Scientist: What is the target, and where does the binder sit on it?

Colleague: It is a bacterial protein containing a pyridoxamine 5'-phosphate oxidase N-terminal domain. The site is a stretch of strands and neighboring loops, rich in methionine and phenylalanine. Every structure here is computed rather than measured, as is each verdict on whether a change strengthens, weakens or preserves binding.

Scientist: The target sequence is: MAEIALTDAMRDALAEVFTTRAFAMIATASKDGVPDMTFKGSMMVWDGEHLAYWERALGTTLRNMQENPNVCVMLTNFTNRTFYKWWGVAECLGEGELRQQVMDRTVAAELDRDPERRGYAIVIRVDKVSELGKITMERGA

The starting design, a 65-residue minibinder, is: REFSFSMFEKVPFDPRVLEAARDAFDEVVEFAESLGDDEEDRQYVEDMIESILLVGKALQELVNQ

Modelled complex:
Amino acid sequence: MAEIALTDAMRDALAEVFTTRAFAMIATASKDGVPDMTFKGSMMVWDGEHLAYWERALGTTLRNMQENPNVCVMLTNFTNRTFYKWWGVAECLGEGELRQQVMDRTVAAELDRDPERRGYAIVIRVDKVSELGKITMERGA
Amino acid sequence: REFSFSMFEKVPFDPRVLEAARDAFDEVVEFAESLGDDEEDRQYVEDMIESILLVGKALQELVNQ
């Protein structure tokens, strides 16, 4: 079991979301455990221990993360049958330098759907990773 | 355009997971109305639906712990 070290392969896989048959979803839950799942088009590897994305919807997903920061991100690529899951803890940034940095790296296709830039930068500290159903990385392992 | 939710109903999902999957499924079907009817567009929508199923199964495993 390796420590958390997000890879260039993960970065490349997430970069294909919505440009090929690759899809990223985030699963969240309310403080009472009511689950939600939705597609996200801007999920990216932020650094070796974090994912990030631009949350423009300002709805259930954001509310859940503000109440319960535990999340699971899943990437599926149906062309090459790649399958990643990342478990982590989300921080929701409505202001500040890190929010701007996430916005600056967000793909134009997603950012253009938020012309007033009302969204939140979501930064996820990754604690566990699986590939094809097998745990490959875990924090504190 | 003729996408069925029946595959989700065959899995013994927790009702709350099933409801979340239904909501995501309905959004995908609505999105599919903006696409054409060719095989590539149909496959793309089917891939989105399969992604929902996979996430639902992952959530179900957590609920069963």
């Amino acid at each position: 079991m390796a420590e958390i070290a997000l890879t260039d392969a993960m970065r490349d896989a997430l970069a294909e979301v919505f440009t090929t048959r690759a899809f990223a979803m985030i699963a969240t839950a309310s403080k009472d455990g009511v689950p939600d799942m939705t597609f996200k088009g801007s999920m990216m590897v932020w650094d070796g221990e974090h994912l990030a994305y631009w949350e423009r919807a300002l709805g259930t997903t954001l509310r859940n993360m503000q109440e319960n920061p535990n999340v699971c991100v899943m990437l599926t690529n149906f062309t090459n049958r790649t399958f990643y899951k990342w478990w982590g803890v989300a921080e929701c940034l409505g202001e500040g330098e890190l929010r701007q940095q996430v916005m600056d790296r967000t793909v134009a296709a997603e950012l253009d759907r938020d012309p007033e830039r009302r969204g939140y930068a979501i930064v996820i500290r990754v604690d566990k990773v699986s590939e094809l159903g097998k745990i490959t990385m875990e924090r504190g392992a | 355009r003729e996408f069925s939710f029946s595959m989700f109903e065959k899995v013994p999902f927790d009702p709350r997971v099933l409801e979340a999957a239904r909501d995501a499924f309905d959004e995908v079907v609505e999105f599919a109305e903006s696409l054409g009817d060719d095989e590539e567009d149909r496959q793309y929508v089917e891939d989105m639906i399969e992604s929902i199923l996979l996430v639902g199964k992952a959530l179900q495993e957590l609920v069963n712990q």

How do they meet?

Colleague: Through the binder's second and third helices. Helix 2 lies against the target's Pro35, Met37 and Phe39, while helix 3 runs across a broader surface that includes Phe23, Met25, Met74 and Phe78. Each variant is made from the current lead and compared with it, beginning with this design.

Scientist: What does D47G do?

Colleague: It is predicted to diminish binding. The binder's Asp47, in helix 3, forms a salt bridge with the target's Arg21 and rests against its Phe23 and Phe78. With glycine, no reliable bound arrangement emerges. Losing the side chain probably matters, and glycine may also loosen the helix. Asp47 stays.

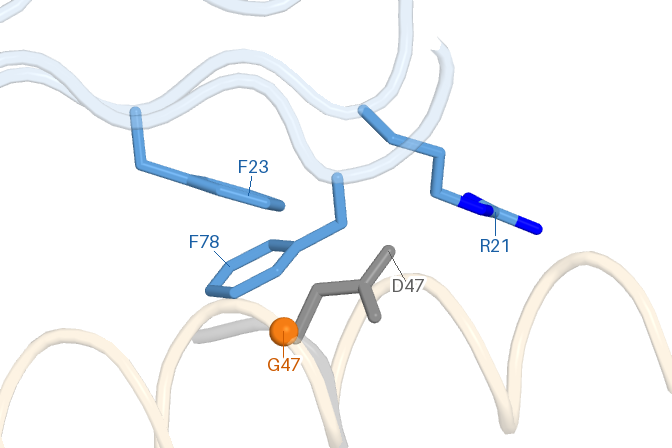
The D47G change beside the target's Arg21, Phe23 and Phe78, with the old side chain in gray, the new one in orange and target residues in blue. Dashes in these pictures mark polar contacts in a single prediction; the description keeps to bonds found in a majority of the models.

Scientist: What about G56Y, farther along that helix?

Colleague: That variant is a far poorer predicted binder and is dropped. The binder's Gly56 only grazes the target's Met37, and with tyrosine the binder cannot be placed with confidence. Glycine often sits where space is tight, so there may be no room for a ring.

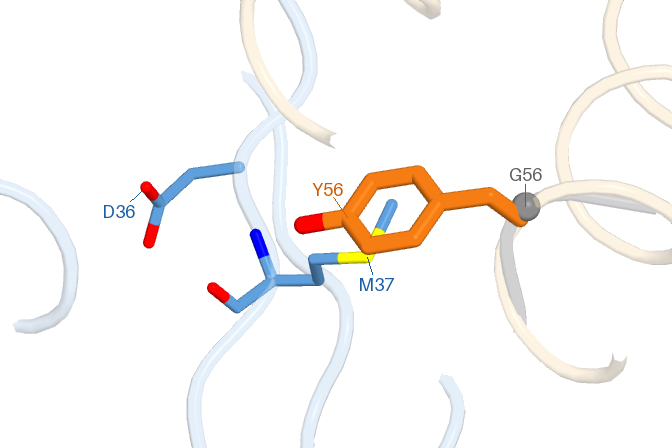
The G56Y variant laid onto the earlier design's pose, near the target's Asp36 and Met37.

Scientist: And A58T?

Colleague: It is predicted to boost binding greatly. Ala58, in the binder's helix 3, hardly reaches the target's Met74 and Lys85. Threonine lies against Lys85 and hydrogen bonds to it. Lysine has a greasy stem and a charged tip, and threonine, with a methyl and a hydroxyl, plausibly suits both. This variant becomes the current lead.

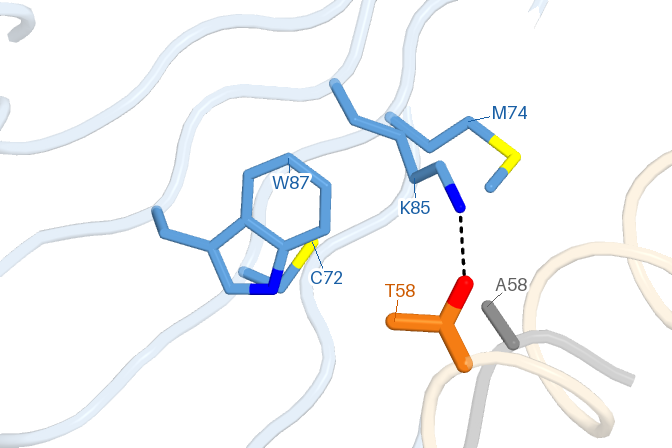
The A58T change with the target's Cys72, Met74, Lys85 and Trp87.

Scientist: How does Y44L fare on that background?

Colleague: It is expected to hurt, so it is not kept. In the current lead, Tyr44 of helix 3 leans on the target's Arg21 and Phe23. Leucine keeps only Phe23, and the binder's Ala21 loses touch with the target's Met37. Either loss might contribute, though the contacts do not settle the cause.

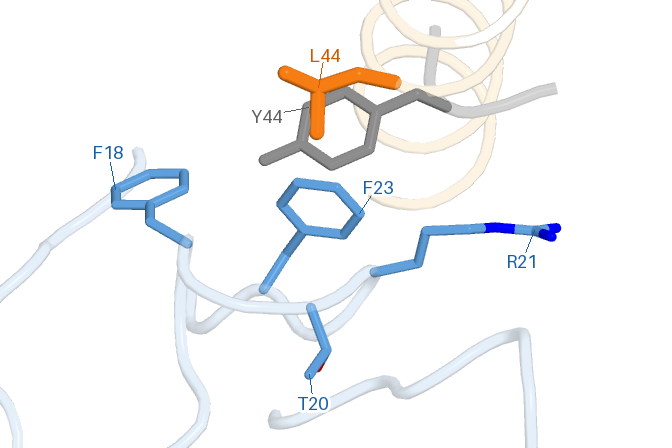
The Y44L change with the target's Phe18, Thr20, Arg21 and Phe23.

Scientist: What happens with T58Q?

Colleague: The change is computed to be strongly unfavorable. Glutamine still hydrogen bonds to the target's Lys85 but no longer nestles against it. The binder's Ala21 and Leu59 also lose the target's Met37 and Pro35, respectively. This suggests that a hydrogen bond alone is not enough and that threonine's compact fit matters. Thr58 stays.

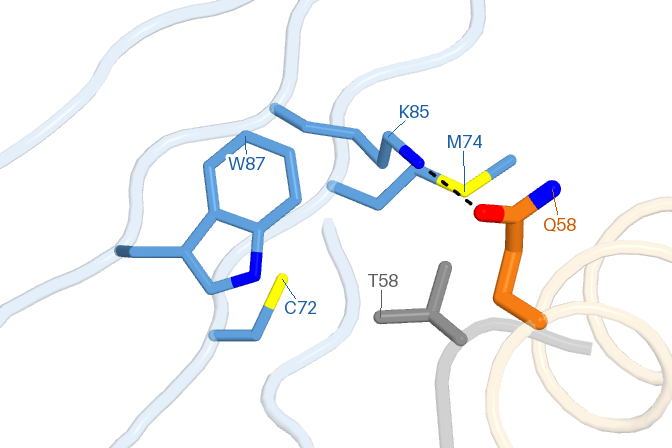
The T58Q change with the target's Cys72, Met74, Lys85 and Trp87.

Scientist: And I52M, in the middle of helix 3?

Colleague: It is predicted to be very harmful, and Ile52 is retained. Both side chains contact the target's Met25 and Phe39, and the binder's Ser51 even gains a contact with the target's Thr76, so the contacts do not explain the result. Perhaps flexible methionine fills the space less snugly than branched isoleucine.

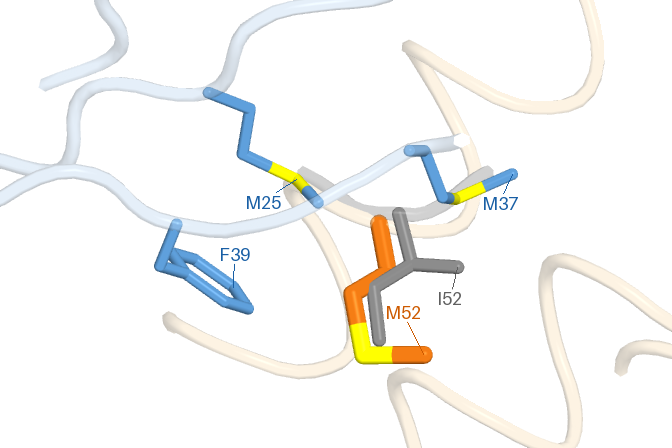
The I52M change with the target's Met25, Met37 and Phe39.

Scientist: What does V55W do, a turn farther on?

Colleague: It is expected to hurt badly. The binder's Val55 sits among the target's Met25, Met37 and Met74, and tryptophan trades Met37 for Lys85. Elsewhere, the binder's Glu27 gains a hydrogen bond to the target's Thr38, but its Ala21 and Leu59 part from the target's Met37 and Ala27, respectively. The large ring probably shifts how the helices sit. Valine stays.

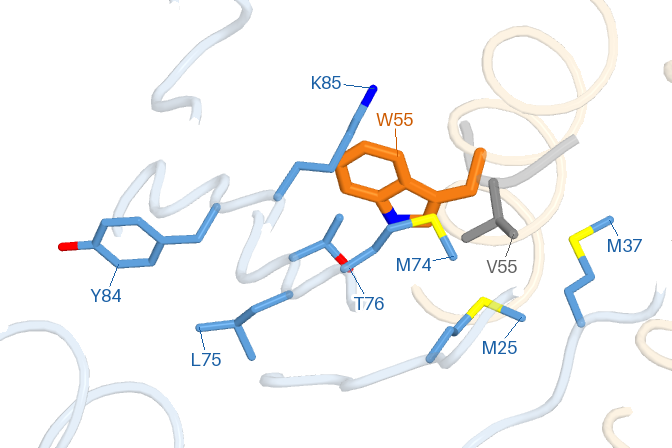
The V55W change among target residues including Met25, Met37, Met74 and Lys85.

Scientist: How about V17L, in helix 2?

Colleague: This is a much poorer predicted binder and is set aside. The binder's Val17 just brushes the target's Pro35 and Met37. Leucine makes firmer contact with Pro35, but the binder's Leu59 loses its own contact with that proline. The longer side chain may be displacing a neighbor that already fits.

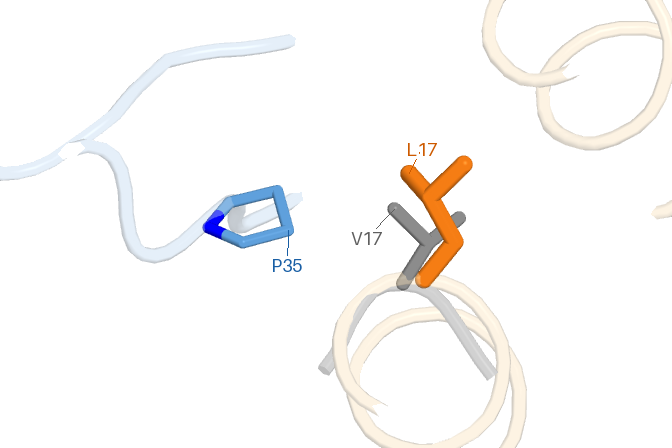
The V17L change beside the target's Pro35.

Scientist: What about A21W?

Colleague: It is predicted to diminish binding sharply. The binder's Ala21, in helix 2, sits against the target's Met37, whereas the tryptophan variant has no dependable placement. Where a methyl group already reaches the target, an indole ring is likely too large. Alanine remains.

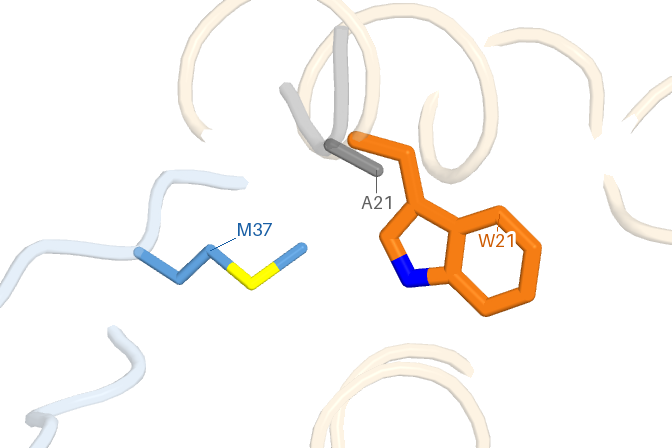
The A21W change beside the target's Met37.

Scientist: And next door, A20F?

Colleague: That is computed to be highly unfavorable, leaving the current lead as it is. The binder's Ala20 lightly touches the target's Pro35, Asp36 and Met37. With phenylalanine the prediction gives no convincing complex. Light contact need not mean free space, and the ring may collide with that strand.

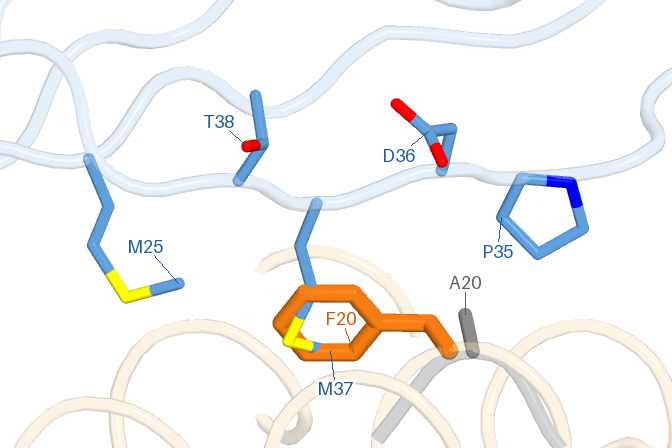
The A20F variant laid onto the earlier design's pose, near target residues including Pro35, Asp36 and Met37.

Scientist: What does D47L do?

Colleague: It is expected to hurt a great deal and is not adopted. Leucine preserves the contacts with the target's Phe23 and Phe78 but cannot form the salt bridge to its Arg21. The binder's Ala20 gains contact with the target's Asp36, and its Glu27 hydrogen bonds to the target's Thr38, while its Ala21 loses Met37 on the target. Greasy contact apparently cannot replace the charge pair.

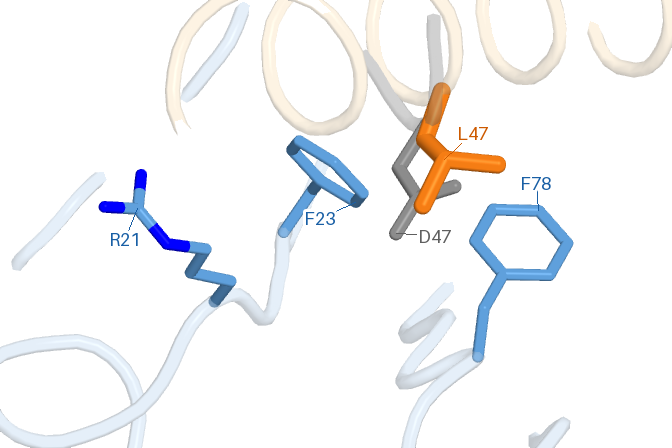
The D47L change with the target's Arg21, Phe23 and Phe78.

Scientist: How does M48W fare?

Colleague: The variant is a far poorer predicted binder. Met48, in the binder's helix 3, lies against the target's Phe23 and Phe39, and with tryptophan the binder's position becomes uncertain. Methionine can bend around aromatic rings, which a broad, rigid indole probably cannot manage here. Met48 is kept.

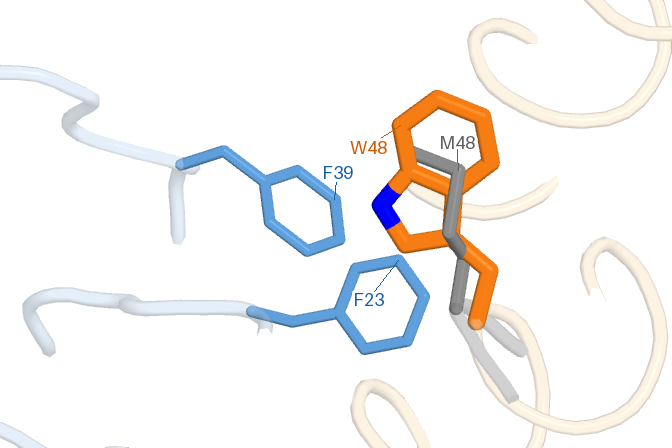
The M48W change with the target's Phe23 and Phe39.

Scientist: And A24F?

Colleague: It is predicted to be very harmful. The binder's Ala24, in helix 2, touches the target's Met37, and phenylalanine extends that to Thr38 and Phe39. The binder's Ser51 also gains the target's Met25 and Thr76. However, its Ile52 loses the target's Met25 and Phe39, and its Ala21 loses the target's Met37. The ring seems to win its contacts by disturbing the central fit, and Ala24 stays.

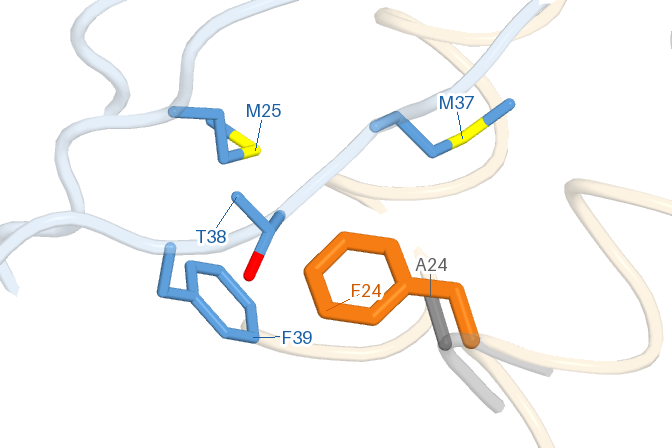
The A24F change with the target's Met25, Met37, Thr38 and Phe39.

Scientist: What about D47A?

Colleague: It is predicted to diminish binding greatly, so aspartate remains. Alanine still touches the target's Phe23 and Phe78, but the salt bridge to its Arg21 is gone. Alanine and leucine both favor helices, so helix loosening cannot account for every result here. The loss shared by glycine, leucine and alanine is the negative charge, which makes it the likeliest reason.

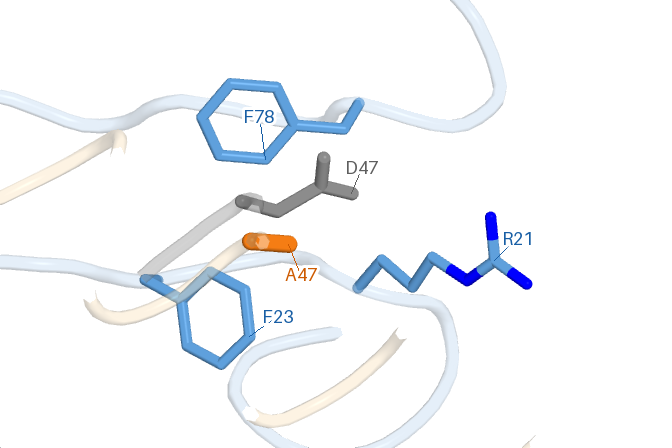
The D47A change with the target's Arg21, Phe23 and Phe78.

Scientist: What happens with L54Q?

Colleague: It is predicted to be harmless, with binding about unchanged. At this position in the binder's helix 3, leucine and glutamine both rest on the target's Met74. Glutamine's methylene groups may supply enough contact while its amide stays near water. With no clear gain, the current lead keeps Leu54.

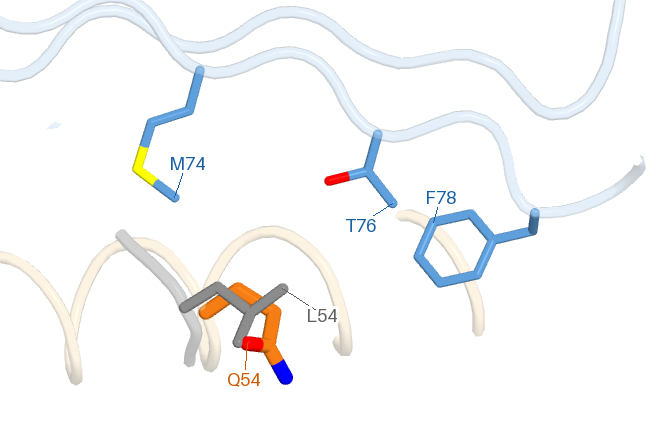
The L54Q change with the target's Met74, Thr76 and Phe78.

Scientist: And Y44D?

Colleague: The change is computed to be roughly neutral, and Tyr44 stays. Aspartate keeps the contact with the target's Phe23 and gives up the one with its Arg21, while the binder's Glu27 gains a hydrogen bond to the target's Thr38. The ring therefore seems dispensable. Aspartate may do better than leucine because a polar group suits the neighborhood of an arginine, or because the binder's Ala21 keeps its contact.

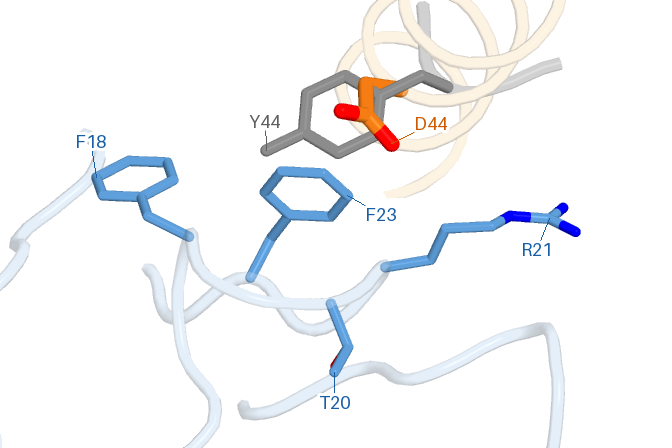
The Y44D change with the target's Phe18, Thr20, Arg21 and Phe23.

Scientist: How about V55G?

Colleague: It is expected to hurt severely and is discarded. Glycine removes the side chain that meets the target's Met25, Met37 and Met74, and no trustworthy pose is found. It probably leaves a cavity and weakens the helix. Together with the tryptophan result, this suggests that the methionine cluster needs a hydrophobic side chain of modest size.

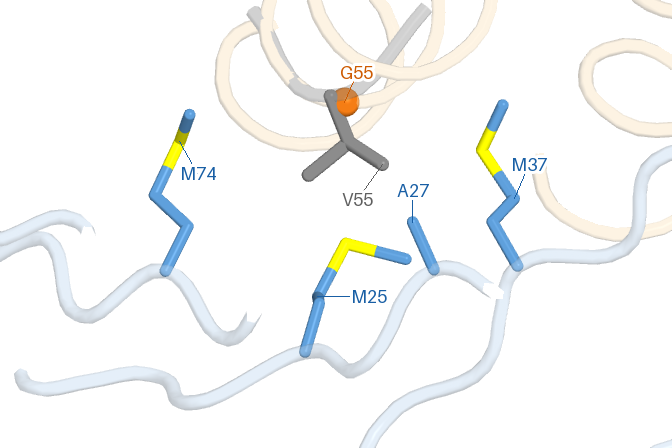
The V55G variant laid onto the earlier design's pose, with the target's Met25, Ala27, Met37 and Met74.

Scientist: What does L62M do?

Colleague: It is predicted to be helpful, and this variant becomes the current lead. Position 62 lies toward the end of the binder's helix 3, where neither leucine nor methionine makes a lasting contact with the target, so the contacts do not explain the gain.

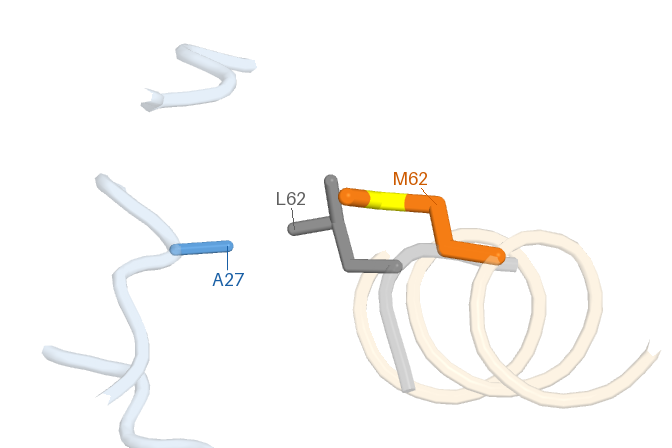
The L62M change with the target's Ala27.

Scientist: Which design comes out best overall?

Colleague: The one carrying A58T and L62M, a far better predicted binder than the start, with a confidently modelled interface. Its sequence is: REFSFSMFEKVPFDPRVLEAARDAFDEVVEFAESLGDDEEDRQYVEDMIESILLVGKTLQEMVNQ

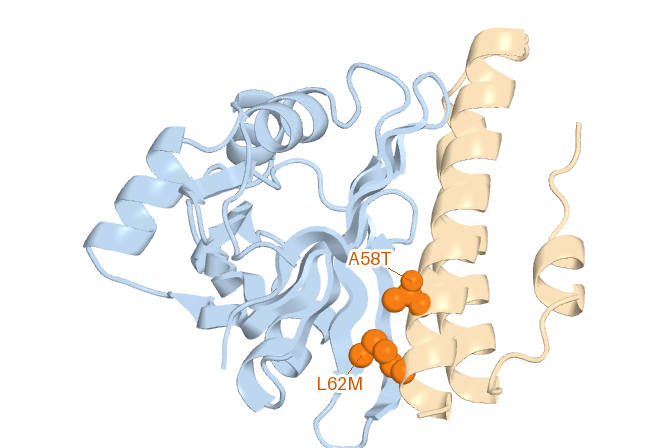
The whole final complex, with the target in pale blue, the binder in pale orange and the side chains changed by A58T and L62M as orange spheres.

Scientist: So what does this target want from a binder?

Colleague: The predictions favor a closely fitted hydrophobic face on helix 3. The binder's Met48 meets the target's Phe23 and Phe39, its branched Ile52 and Val55 sit on the target's methionines, and its Leu59 covers the target's Ala27 and Pro35. Polar partners flank that core: a negative charge at binder position 47 for the target's Arg21, and a compact hydrogen-bonding threonine at 58 for the target's Lys85. Small residues are favored at binder positions 20, 21, 24 and 56, close to the target's Met37, and valine is preferred to leucine at 17.

There is some freedom at binder position 54, which accepts glutamine, and at 44, which accepts aspartate though not leucine. Methionine is favored at 62 for no evident reason. The predictions argue against putting large rings into the core or the small positions, giving up the salt bridge, or stripping the side chain from position 55. They also discourage changes that gain new contacts by displacing existing ones.